Edits to a nanobody against a phage tail assembly chaperone from Gemmata

The target is a phage tail assembly chaperone from Gemmata, and the sequence shown may be one domain of it.

Target sequence: MTKEDLIAALKKKPITVTVGDVEVFVKPLTVAEKEKFAAWRKDNPGPIGVVGRLLAASLCDESGALLFAGPEEVADLDGALAEQVWDRVIEISGMGADPKKASSPSGQA

The binder is a nanobody, numbered sequentially along the chain shown rather than by an antibody scheme.

Starting design: QVQLQESGGGLVQAGGSLRLSCAASGSISSFSFMGWYRQAPGKEREFVATIYRGGYTEYADSVKGRFTISRDNAKNTVYLQMNSLKPEDTAVYYCAVIEKPSLGGGDAYAYWGQGTQVTVSS

The two are predicted to dock like this:
């Protein structure tokens, strides 16, 4: 087994997200992409720019190759598509709320 | 047009707690971030916390572990539970809704409240 074979086996494959009649592919961020995003977040706290950056790092073809070079290319994407895939992007990237953590004080109990 | 109405500000002693609320009237997109910013006298407005309807949250480093943001999507209302308050938390707190966030990292569709004063005495 080559190094390339091992690396390919360790990569998560894209998931398919259906938007109306269209299927799109979403992958988790690689280690390098996570580090780049975290570094950017230190200089850009808050929600502005987060969606475009995560979509650019997640939207891919069936093989996992990124469709967009960066957030500026994603800016032309249909907002309705972005809205429908966003929850899946958050989930697969590990950034969403974990229902089992009980991290919300408004948990109403 | 979205209008934001904040409540829950006031004067509190250091170590105390306050709970801010902000209700959005009018139509807001389900694809929105609700959150809080603050501005102390002589300083620039700074990010405090934000929440997306799916539970994604972010906090400024200065408030992590002390502040908790939550959201009632049915009421279009965001809350900020502020515990272990410090004099440094004294500021006008602004509710914000960022609707249909810009995908390219440029302009955002933002609505701002009028602000509510929080004063933390030592």
């Amino acid at each position: 087994m080559t190094k390339e074979d091992l690396i390919a086996a360790l990569k998560k494959k894209p998931i398919t997200v259906t938007v109306g009649d269209v299927e799109v592919f979403v992958k988790p961020l690689t280690v390098a992409e996570k580090e780049k995003f975290a570094a950017w977040r230190k200089d850009n706290p808050g929600p502005i720019g987060v969606v475009g950056r995560l979509l650019a790092a997640s939207l891919c073809d069936e093989s996992g190759a990124l469709l967009f070079a960066g957030p500026e290319e994603v800016a032309d994407l249909d907002g309705a598509l972005a809205e429908q895939v966003w929850d899946r992007v958050i989930e697969i990237s590990g950034m969403g709320a974990d229902p089992k953590k009980a991290s919300s004080p408004s948990g109403q109990a | 047009q979205v209008q934001l109405q904040e409540s829950g500000g006031g004067l509190v002693q250091a170590g105390g707690s306050l709970r801010l609320s902000c209700a959005a009237s009018g139509s807001i997109s389900s694809f929105s971030f609700m959150g809080w910013y603050r501005q102390a006298p002589g300083k620039e407005r700074e990010f405090v916390a934000t929440i997306y309807r799916g539970g994604y949250t972010e906090y400024a480093d200065s408030v992590k572990g002390r502040f908790t943001i939550s959201r009632d999507n049915a009421k279009n209302t965001v809350y900020l539970q502020m515990n272990s308050l410090k004099p440094e938390d004294t500021a006008v707190y602004y509710c914000a809704v960022i609707e249909k966030p810009s995908l390219g990292g440029g302009d955002a569709y933002a609505y701002w409240g009028q602000g509510t004063q929080v004063t933390v005495s030592s």

All structures and binding effects described here were computed with a model's interface scoring; none was measured.

The first round pairs S30Y with G105H. S30 sits in CDR1 and makes only slight contact with the target's E83, while G105, in CDR3, lightly touches the target's I48 and G49. The pair ranks worse than the starting design, which remains the best design so far. The model offers no dependable placement for Y30 or H105, so their new contacts cannot be read. Both replacements are much bulkier than the residues they displace, and that extra size may be hard to fit, though the contacts alone do not show it.

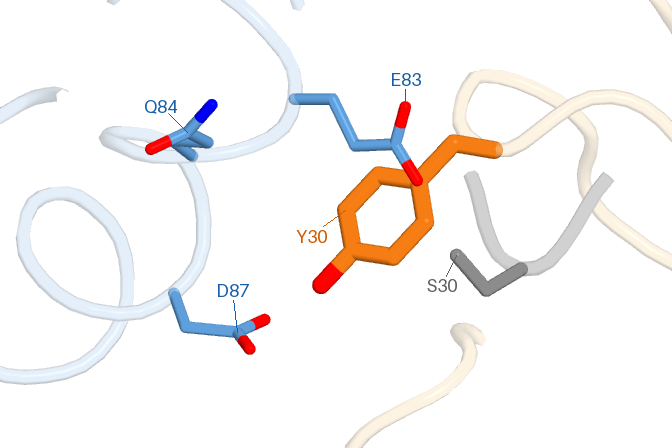
Close-up of S30Y, laid onto the earlier design's pose, with target residues E83, Q84 and D87; the old side chain is gray, the new one orange and the target blue. The close-ups each come from a single predicted structure, whose polar contacts are dashed; a bond that most other predictions lack is treated as absent in the text.

The second round combines G55R in CDR2 with Y109I near the end of CDR3. Neither G55 nor Y109 has a lasting contact with the target beforehand. Together the edits are expected to help: the new design ranks higher, and R55 and I109 are both carried forward. R55 now forms a salt bridge with the target's D87, and I109 comes into slight contact with I48. Placing a positive charge beside an acidic residue is a likely source of the gain, but the two edits were not tested apart.

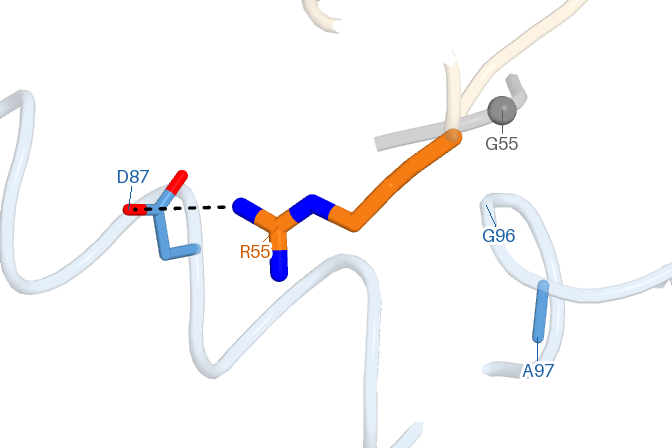
Close-up of G55R with target residues D87, G96 and A97.

Next come Y52L and G105D. In the best design so far, CDR2 residue Y52 lies against the target's W86 and I90 and hydrogen-bonds to D87, whereas G105 has no steady contact. Predicted binding is sharply reduced, and the edits are dropped. No trustworthy pose is available for L52 or D105. Leucine can still offer W86 a hydrophobic surface but cannot replace the hydrogen bond to D87, which may be part of the cost; the share due to D105 is unknown.

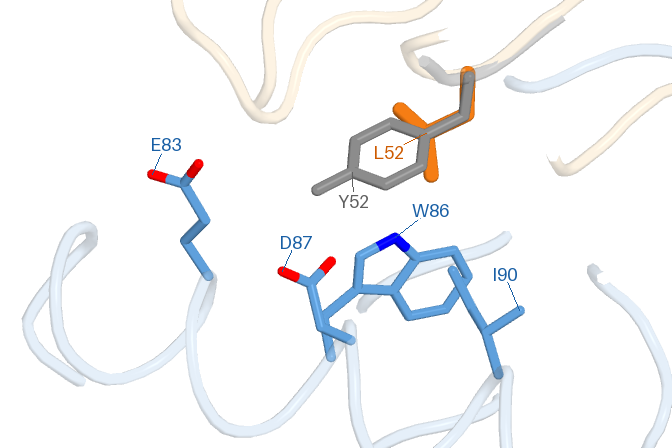
Close-up of Y52L, laid onto the earlier design's pose, with target residues E83, W86, D87 and I90.

The fourth round, L103G plus G105L, stays within CDR3. L103 packs into a hydrophobic group on the target made up of V51, L55, V74, L77 and A82, and G105 again starts without a steady contact. The variant ranks lower than the best design so far, which is kept. G103 retains only faint contact with G49, G52 and A75, while L105 settles against I48. The salt bridge between R55 and D87 is also lost. Leucine's hydrophobic bulk has in effect moved two positions along the loop, and the contact with I48 probably does not make up for those given up by L103.

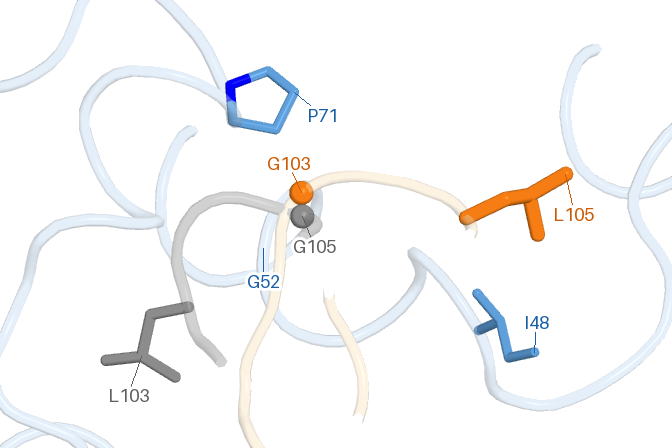
Close-up of L103G and G105L, with the old binder laid onto the new pose, and target residues I48, G52 and P71.

E58L and G105D are tried together next. E58, in CDR2, lies along the target's R41, forms a salt bridge with it, and its side chain hydrogen-bonds to the backbone of G46. G105 has no steady contact. This pair is predicted to bind much more weakly, so E58 and G105 stay. The model does not settle on a reliable position for either new residue. Leucine has no charge with which to answer R41, which may matter here, but D105 arrived at the same time and could be responsible instead.

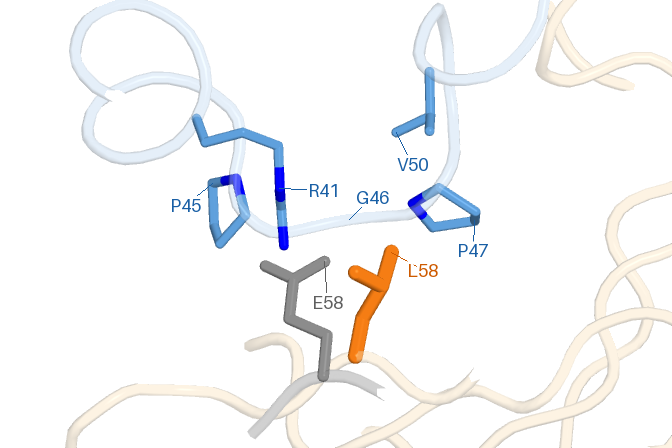
Close-up of E58L with target residues R41, P45, G46, P47 and V50.

In the sixth round the edits are F33W in CDR1 and Y52E in CDR2. F33 packs against the target's P47, V51 and W86; Y52 covers W86 and I90 and hydrogen-bonds to D87. The variant ranks far worse and is set aside. Its contacts cannot be read with any confidence. Glutamate would bring a negative charge close to the target's D87, where repulsion is likely, though the larger ring at position 33 may also contribute.

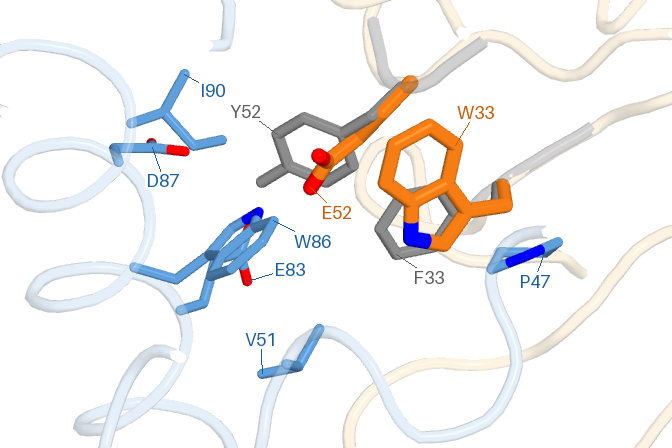
Close-up of F33W and Y52E, laid onto the earlier design's pose, with target residues P47, V51, E83, W86, D87 and I90.

Y52L returns in the seventh round, this time with P101A. Y52 has the contacts already described with W86, I90 and D87, and P101, in CDR3, rests on the target's V51. The combination is expected to hurt, by a plain rather than a large margin, and the best design so far is unchanged. Neither L52 nor A101 has a pose worth interpreting. Alanine is smaller than proline and would offer V51 less surface, one possible reason for the drop.

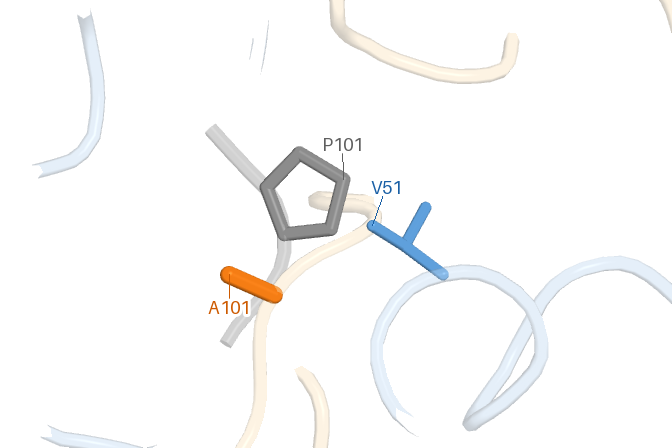
Close-up of P101A, laid onto the earlier design's pose, with target residue V51.

The eighth round exchanges two CDR2 tyrosines for basic residues, Y52K and Y56R. Y52 contacts W86, I90 and D87, while Y56 packs on the target's M95 and G96. Predicted binding is much reduced, and both tyrosines are retained. The modelled arrangement of K52 and R56 is too uncertain to describe. Long charged side chains are a poor match for the hydrophobic W86, I90 and M95, and any attraction between K52 and D87 evidently does not rescue the prediction.

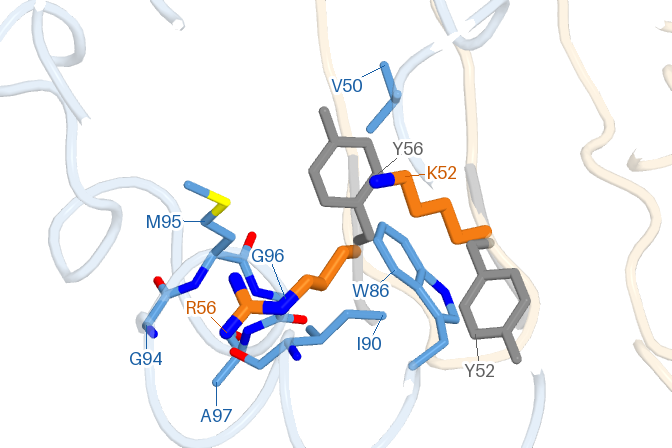
Close-up of Y56R and Y52K, laid onto the earlier design's pose, with target residues V50, W86, I90, G94, M95, G96 and A97.

F31I and G104Y follow. F31, in CDR1, packs against the target's V51, A82, E83 and W86; G104, in CDR3, brushes P71, E72 and A75. The result ranks far lower than the best design so far, and neither edit is kept. The new residues have no dependable placement. Isoleucine is hydrophobic but has no aromatic ring to set against W86, which may explain some of the loss; the bulky tyrosine replacing glycine is an equally open possibility.

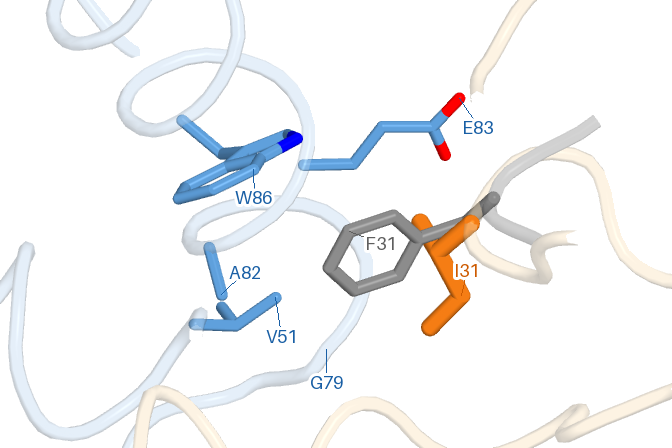
Close-up of F31I, laid onto the earlier design's pose, with target residues V51, G79, A82, E83 and W86.

The tenth round makes two more CDR2 edits, R53V and T57S. R53 forms salt bridges with the target's E83 and D87, and T57 has no steady contact. The pair ranks worse, so the arginine and threonine remain. Once more, no confident new contacts emerge. Valine is uncharged and cannot pair with the two acidic residues, which is the likelier explanation, since threonine to serine is a small change at a position without steady contacts.

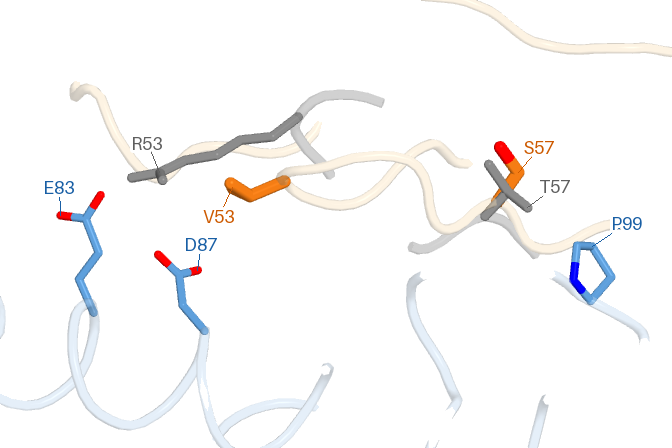
Close-up of R53V and T57S, laid onto the earlier design's pose, with target residues E83, D87 and P99.

Both CDR1 phenylalanines change next, through F31W and F33M. F31 packs on V51, A82, E83 and W86, and F33 on P47, V51 and W86. The variant is predicted to bind far more weakly, leaving the best design so far in place. The pose is not reliable enough to show where W31 and M33 go. Tryptophan is larger than phenylalanine and methionine lacks a ring, so a poorer match of size and shape is plausible at either position.

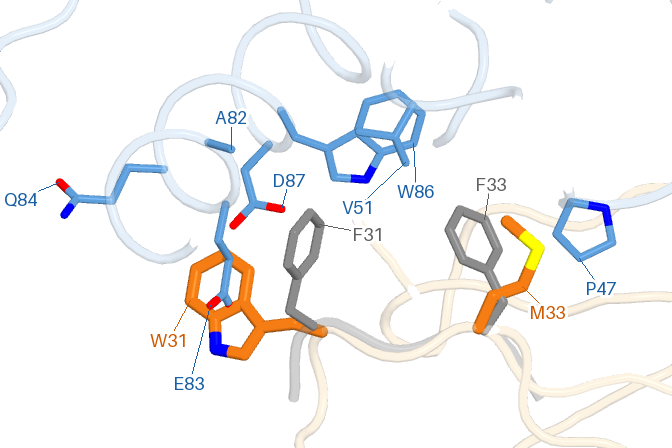
Close-up of F31W and F33M, laid onto the earlier design's pose, with target residues P47, V51, A82, E83, Q84, W86 and D87.

F33M is tried again in the twelfth round, now beside Y52D. F33 contacts P47, V51 and W86, while Y52 contacts W86 and I90 and hydrogen-bonds to D87. Again the edits rank far worse and are not carried forward. No new contacts can be assigned with confidence. Like the glutamate tried earlier, aspartate would place a negative charge near D87, and it is also too small and polar to suit W86 well.

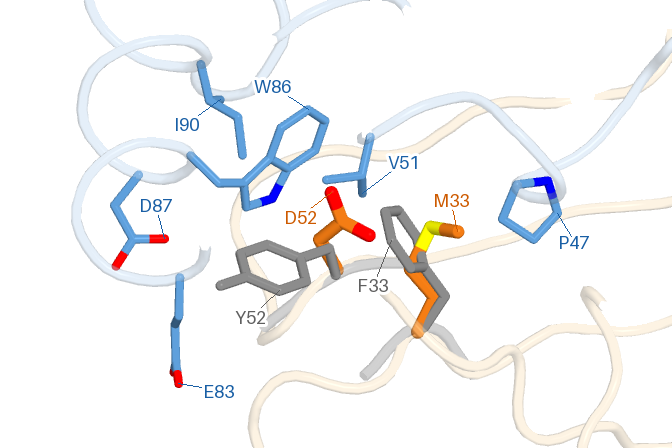
Close-up of F33M and Y52D, laid onto the earlier design's pose, with target residues P47, V51, E83, W86, D87 and I90.

The thirteenth round pairs F31L with G104S. F31 is in contact with V51, A82, E83 and W86, and G104 only grazes P71, E72 and A75. A large loss is predicted, and F31 and G104 are retained. The model cannot place L31 or S104 convincingly. As with isoleucine, leucine supplies hydrophobic surface without an aromatic ring, a likely handicap beside W86.

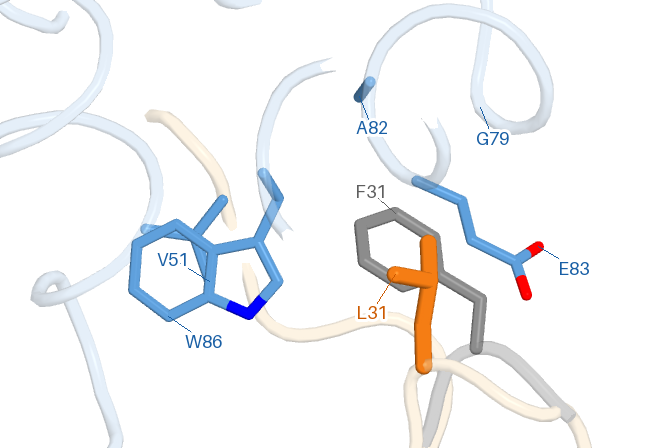
Close-up of F31L with target residues V51, G79, A82, E83 and W86.

In the fourteenth round, Y52L and E58L are combined. Y52 packs on W86 and I90 and hydrogen-bonds to D87; E58 packs on R41, forms a salt bridge with it, and hydrogen-bonds to the backbone of G46. The pair ranks far better than the best design so far, and L52 and L58 are both carried forward. The pose shifts. L52 still packs on W86 and L58 on R41, while Y56 gains contact with W86 and I90, and the side chain of R53 gains a hydrogen bond to the backbone of E83. In exchange, S30 loses a hydrogen bond to E83, F33 its contact with W86, and R55 its salt bridge with D87. The added hydrophobic contact around Y56 may offset the lost polar contacts, but the contacts do not fully explain so large a gain, nor which edit drives it.

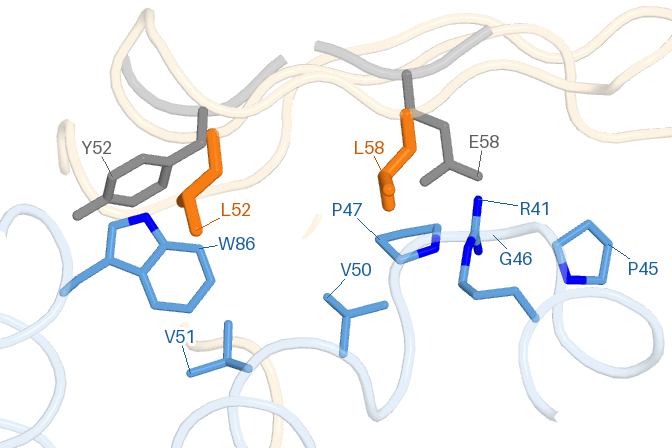
Close-up of E58L and Y52L with target residues R41, P45, G46, P47, V50, V51 and W86.

Y56I and L58P are the next edits. In the new best design, Y56 packs on the target's V50, L54, W86, I90 and M95, and L58 packs on R41. Predicted binding falls steeply, and the edits are rejected. Neither I56 nor P58 has a trustworthy pose. Isoleucine is smaller than tyrosine and has no ring, so it may cover this broad hydrophobic group less well; proline's rigidity could also disturb the loop.

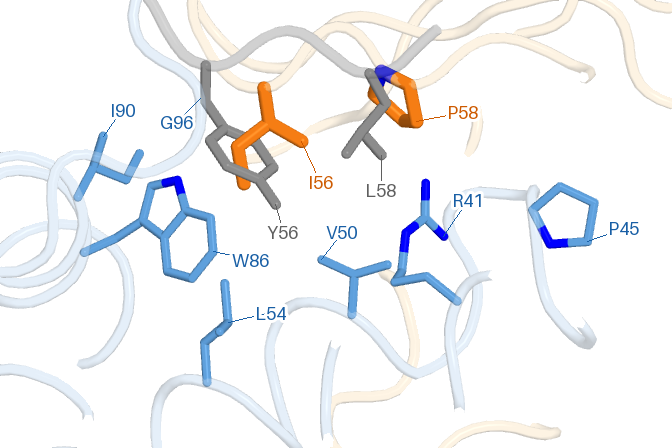
Close-up of Y56I and L58P with target residues R41, P45, V50, L54, W86, I90 and G96.

The sixteenth round tests L52N and L58Y, replacing residues that pack on W86 and R41 respectively. The variant ranks far worse, so both leucines stay. Here the new contacts can be read. N52 is left with light contact to W86 and D87, while Y58 packs on R41 and P45. S30 recovers its hydrogen bond to E83, F33 its contact with W86, and Y56 hydrogen-bonds to R41. Against that, F47 loses P47, R53 its hydrogen bond to the backbone of E83, and R55 its salt bridge with E91. Small, polar asparagine is probably a weaker partner for W86 than leucine is, although the mix of gains and losses does not account for the size of the drop.

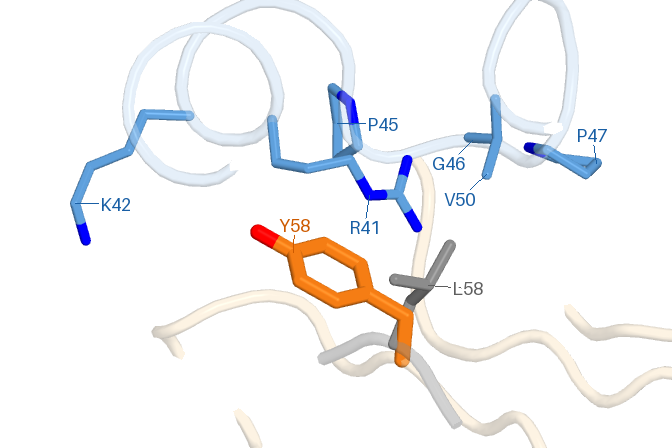
Close-up of L58Y with target residues R41, K42, P45, G46, P47 and V50.

The seventeenth round brings R53F and Y59G, both in CDR2. R53 forms salt bridges with E83 and D87, and its side chain hydrogen-bonds to the backbone of E83; Y59 lightly touches R41. The edits rank worse than the best design so far and are not adopted. The pose shifts again: F53 packs on V51, E83 and W86, and G59 has only faint contact with the target's A109. R55 exchanges its salt bridge with E91 for one with D87, F31 loses contact with E83 and W86, and the backbones of G65 and F67 gain hydrogen bonds to the backbone of A109. Phenylalanine finds hydrophobic contact but gives up the positive charge that faced E83 and D87, a plausible reason for the lower rank.

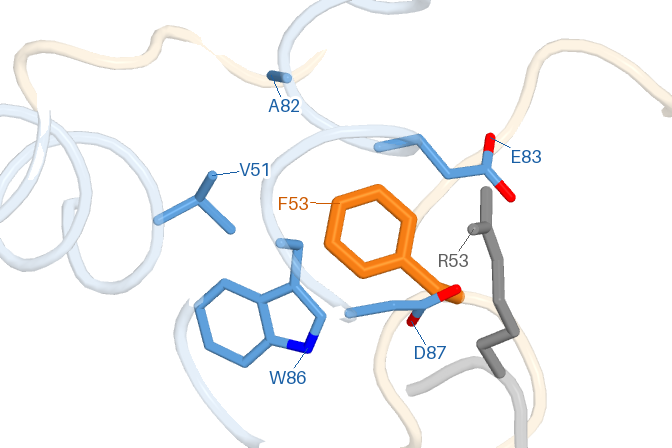
Close-up of R53F with target residues V51, A82, E83, W86 and D87.

The overall best is therefore the design from the fourteenth round, which carries G55R, Y109I, Y52L and E58L. It ranks far better than the starting design, and its predicted interface is held with moderate confidence.

Final design: QVQLQESGGGLVQAGGSLRLSCAASGSISSFSFMGWYRQAPGKEREFVATILRGRYTLYADSVKGRFTISRDNAKNTVYLQMNSLKPEDTAVYYCAVIEKPSLGGGDAIAYWGQGTQVTVSS

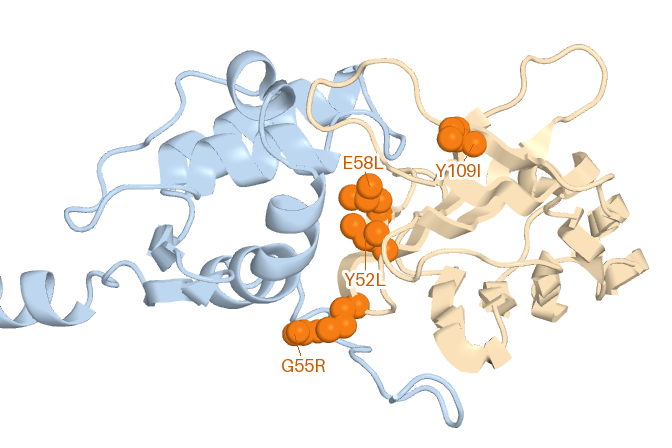
The whole final complex, with the target in pale blue, the binder in pale orange and the side chains that differ from the start as orange spheres.

Taken together, the predictions favor a binder that sets hydrophobic and aromatic side chains against the target's W86 and its neighbors, with positive charge toward E83, D87 and E91. Every round changed two residues, so these lessons are tendencies rather than isolated effects. In CDR1, phenylalanine is favored at 31, against V51, A82, E83 and W86, and at 33, against P47 and V51; every replacement tried at either position was in a round that ranked far worse. In CDR2, tyrosine is favored at 56, where it covers V50, L54, W86, I90 and M95. Leucine at 52 suits W86 in the final design, yet it failed beside D105 and beside A101, so its value seems to depend on its surroundings. Acidic, basic and small polar residues at 52 all accompanied large losses. Leucine at 58 did well only together with L52, and proline and tyrosine there did not improve on it.

Arginine is favored at 53, since both uncharged replacements came with a lower rank, and R55 adds a second positive charge that pairs with D87 or E91 depending on the pose. In CDR3, a hydrophobic residue at 103 appears useful against V74, L77 and A82, and proline at 101 against V51, though each was tested only once and in company. Glycine looks the safest choice at 104 and 105, where no replacement ranked better. The main things to avoid are negative charge near D87, loss of the aromatic rings at 31, 33 and 56, and loss of the arginine at 53.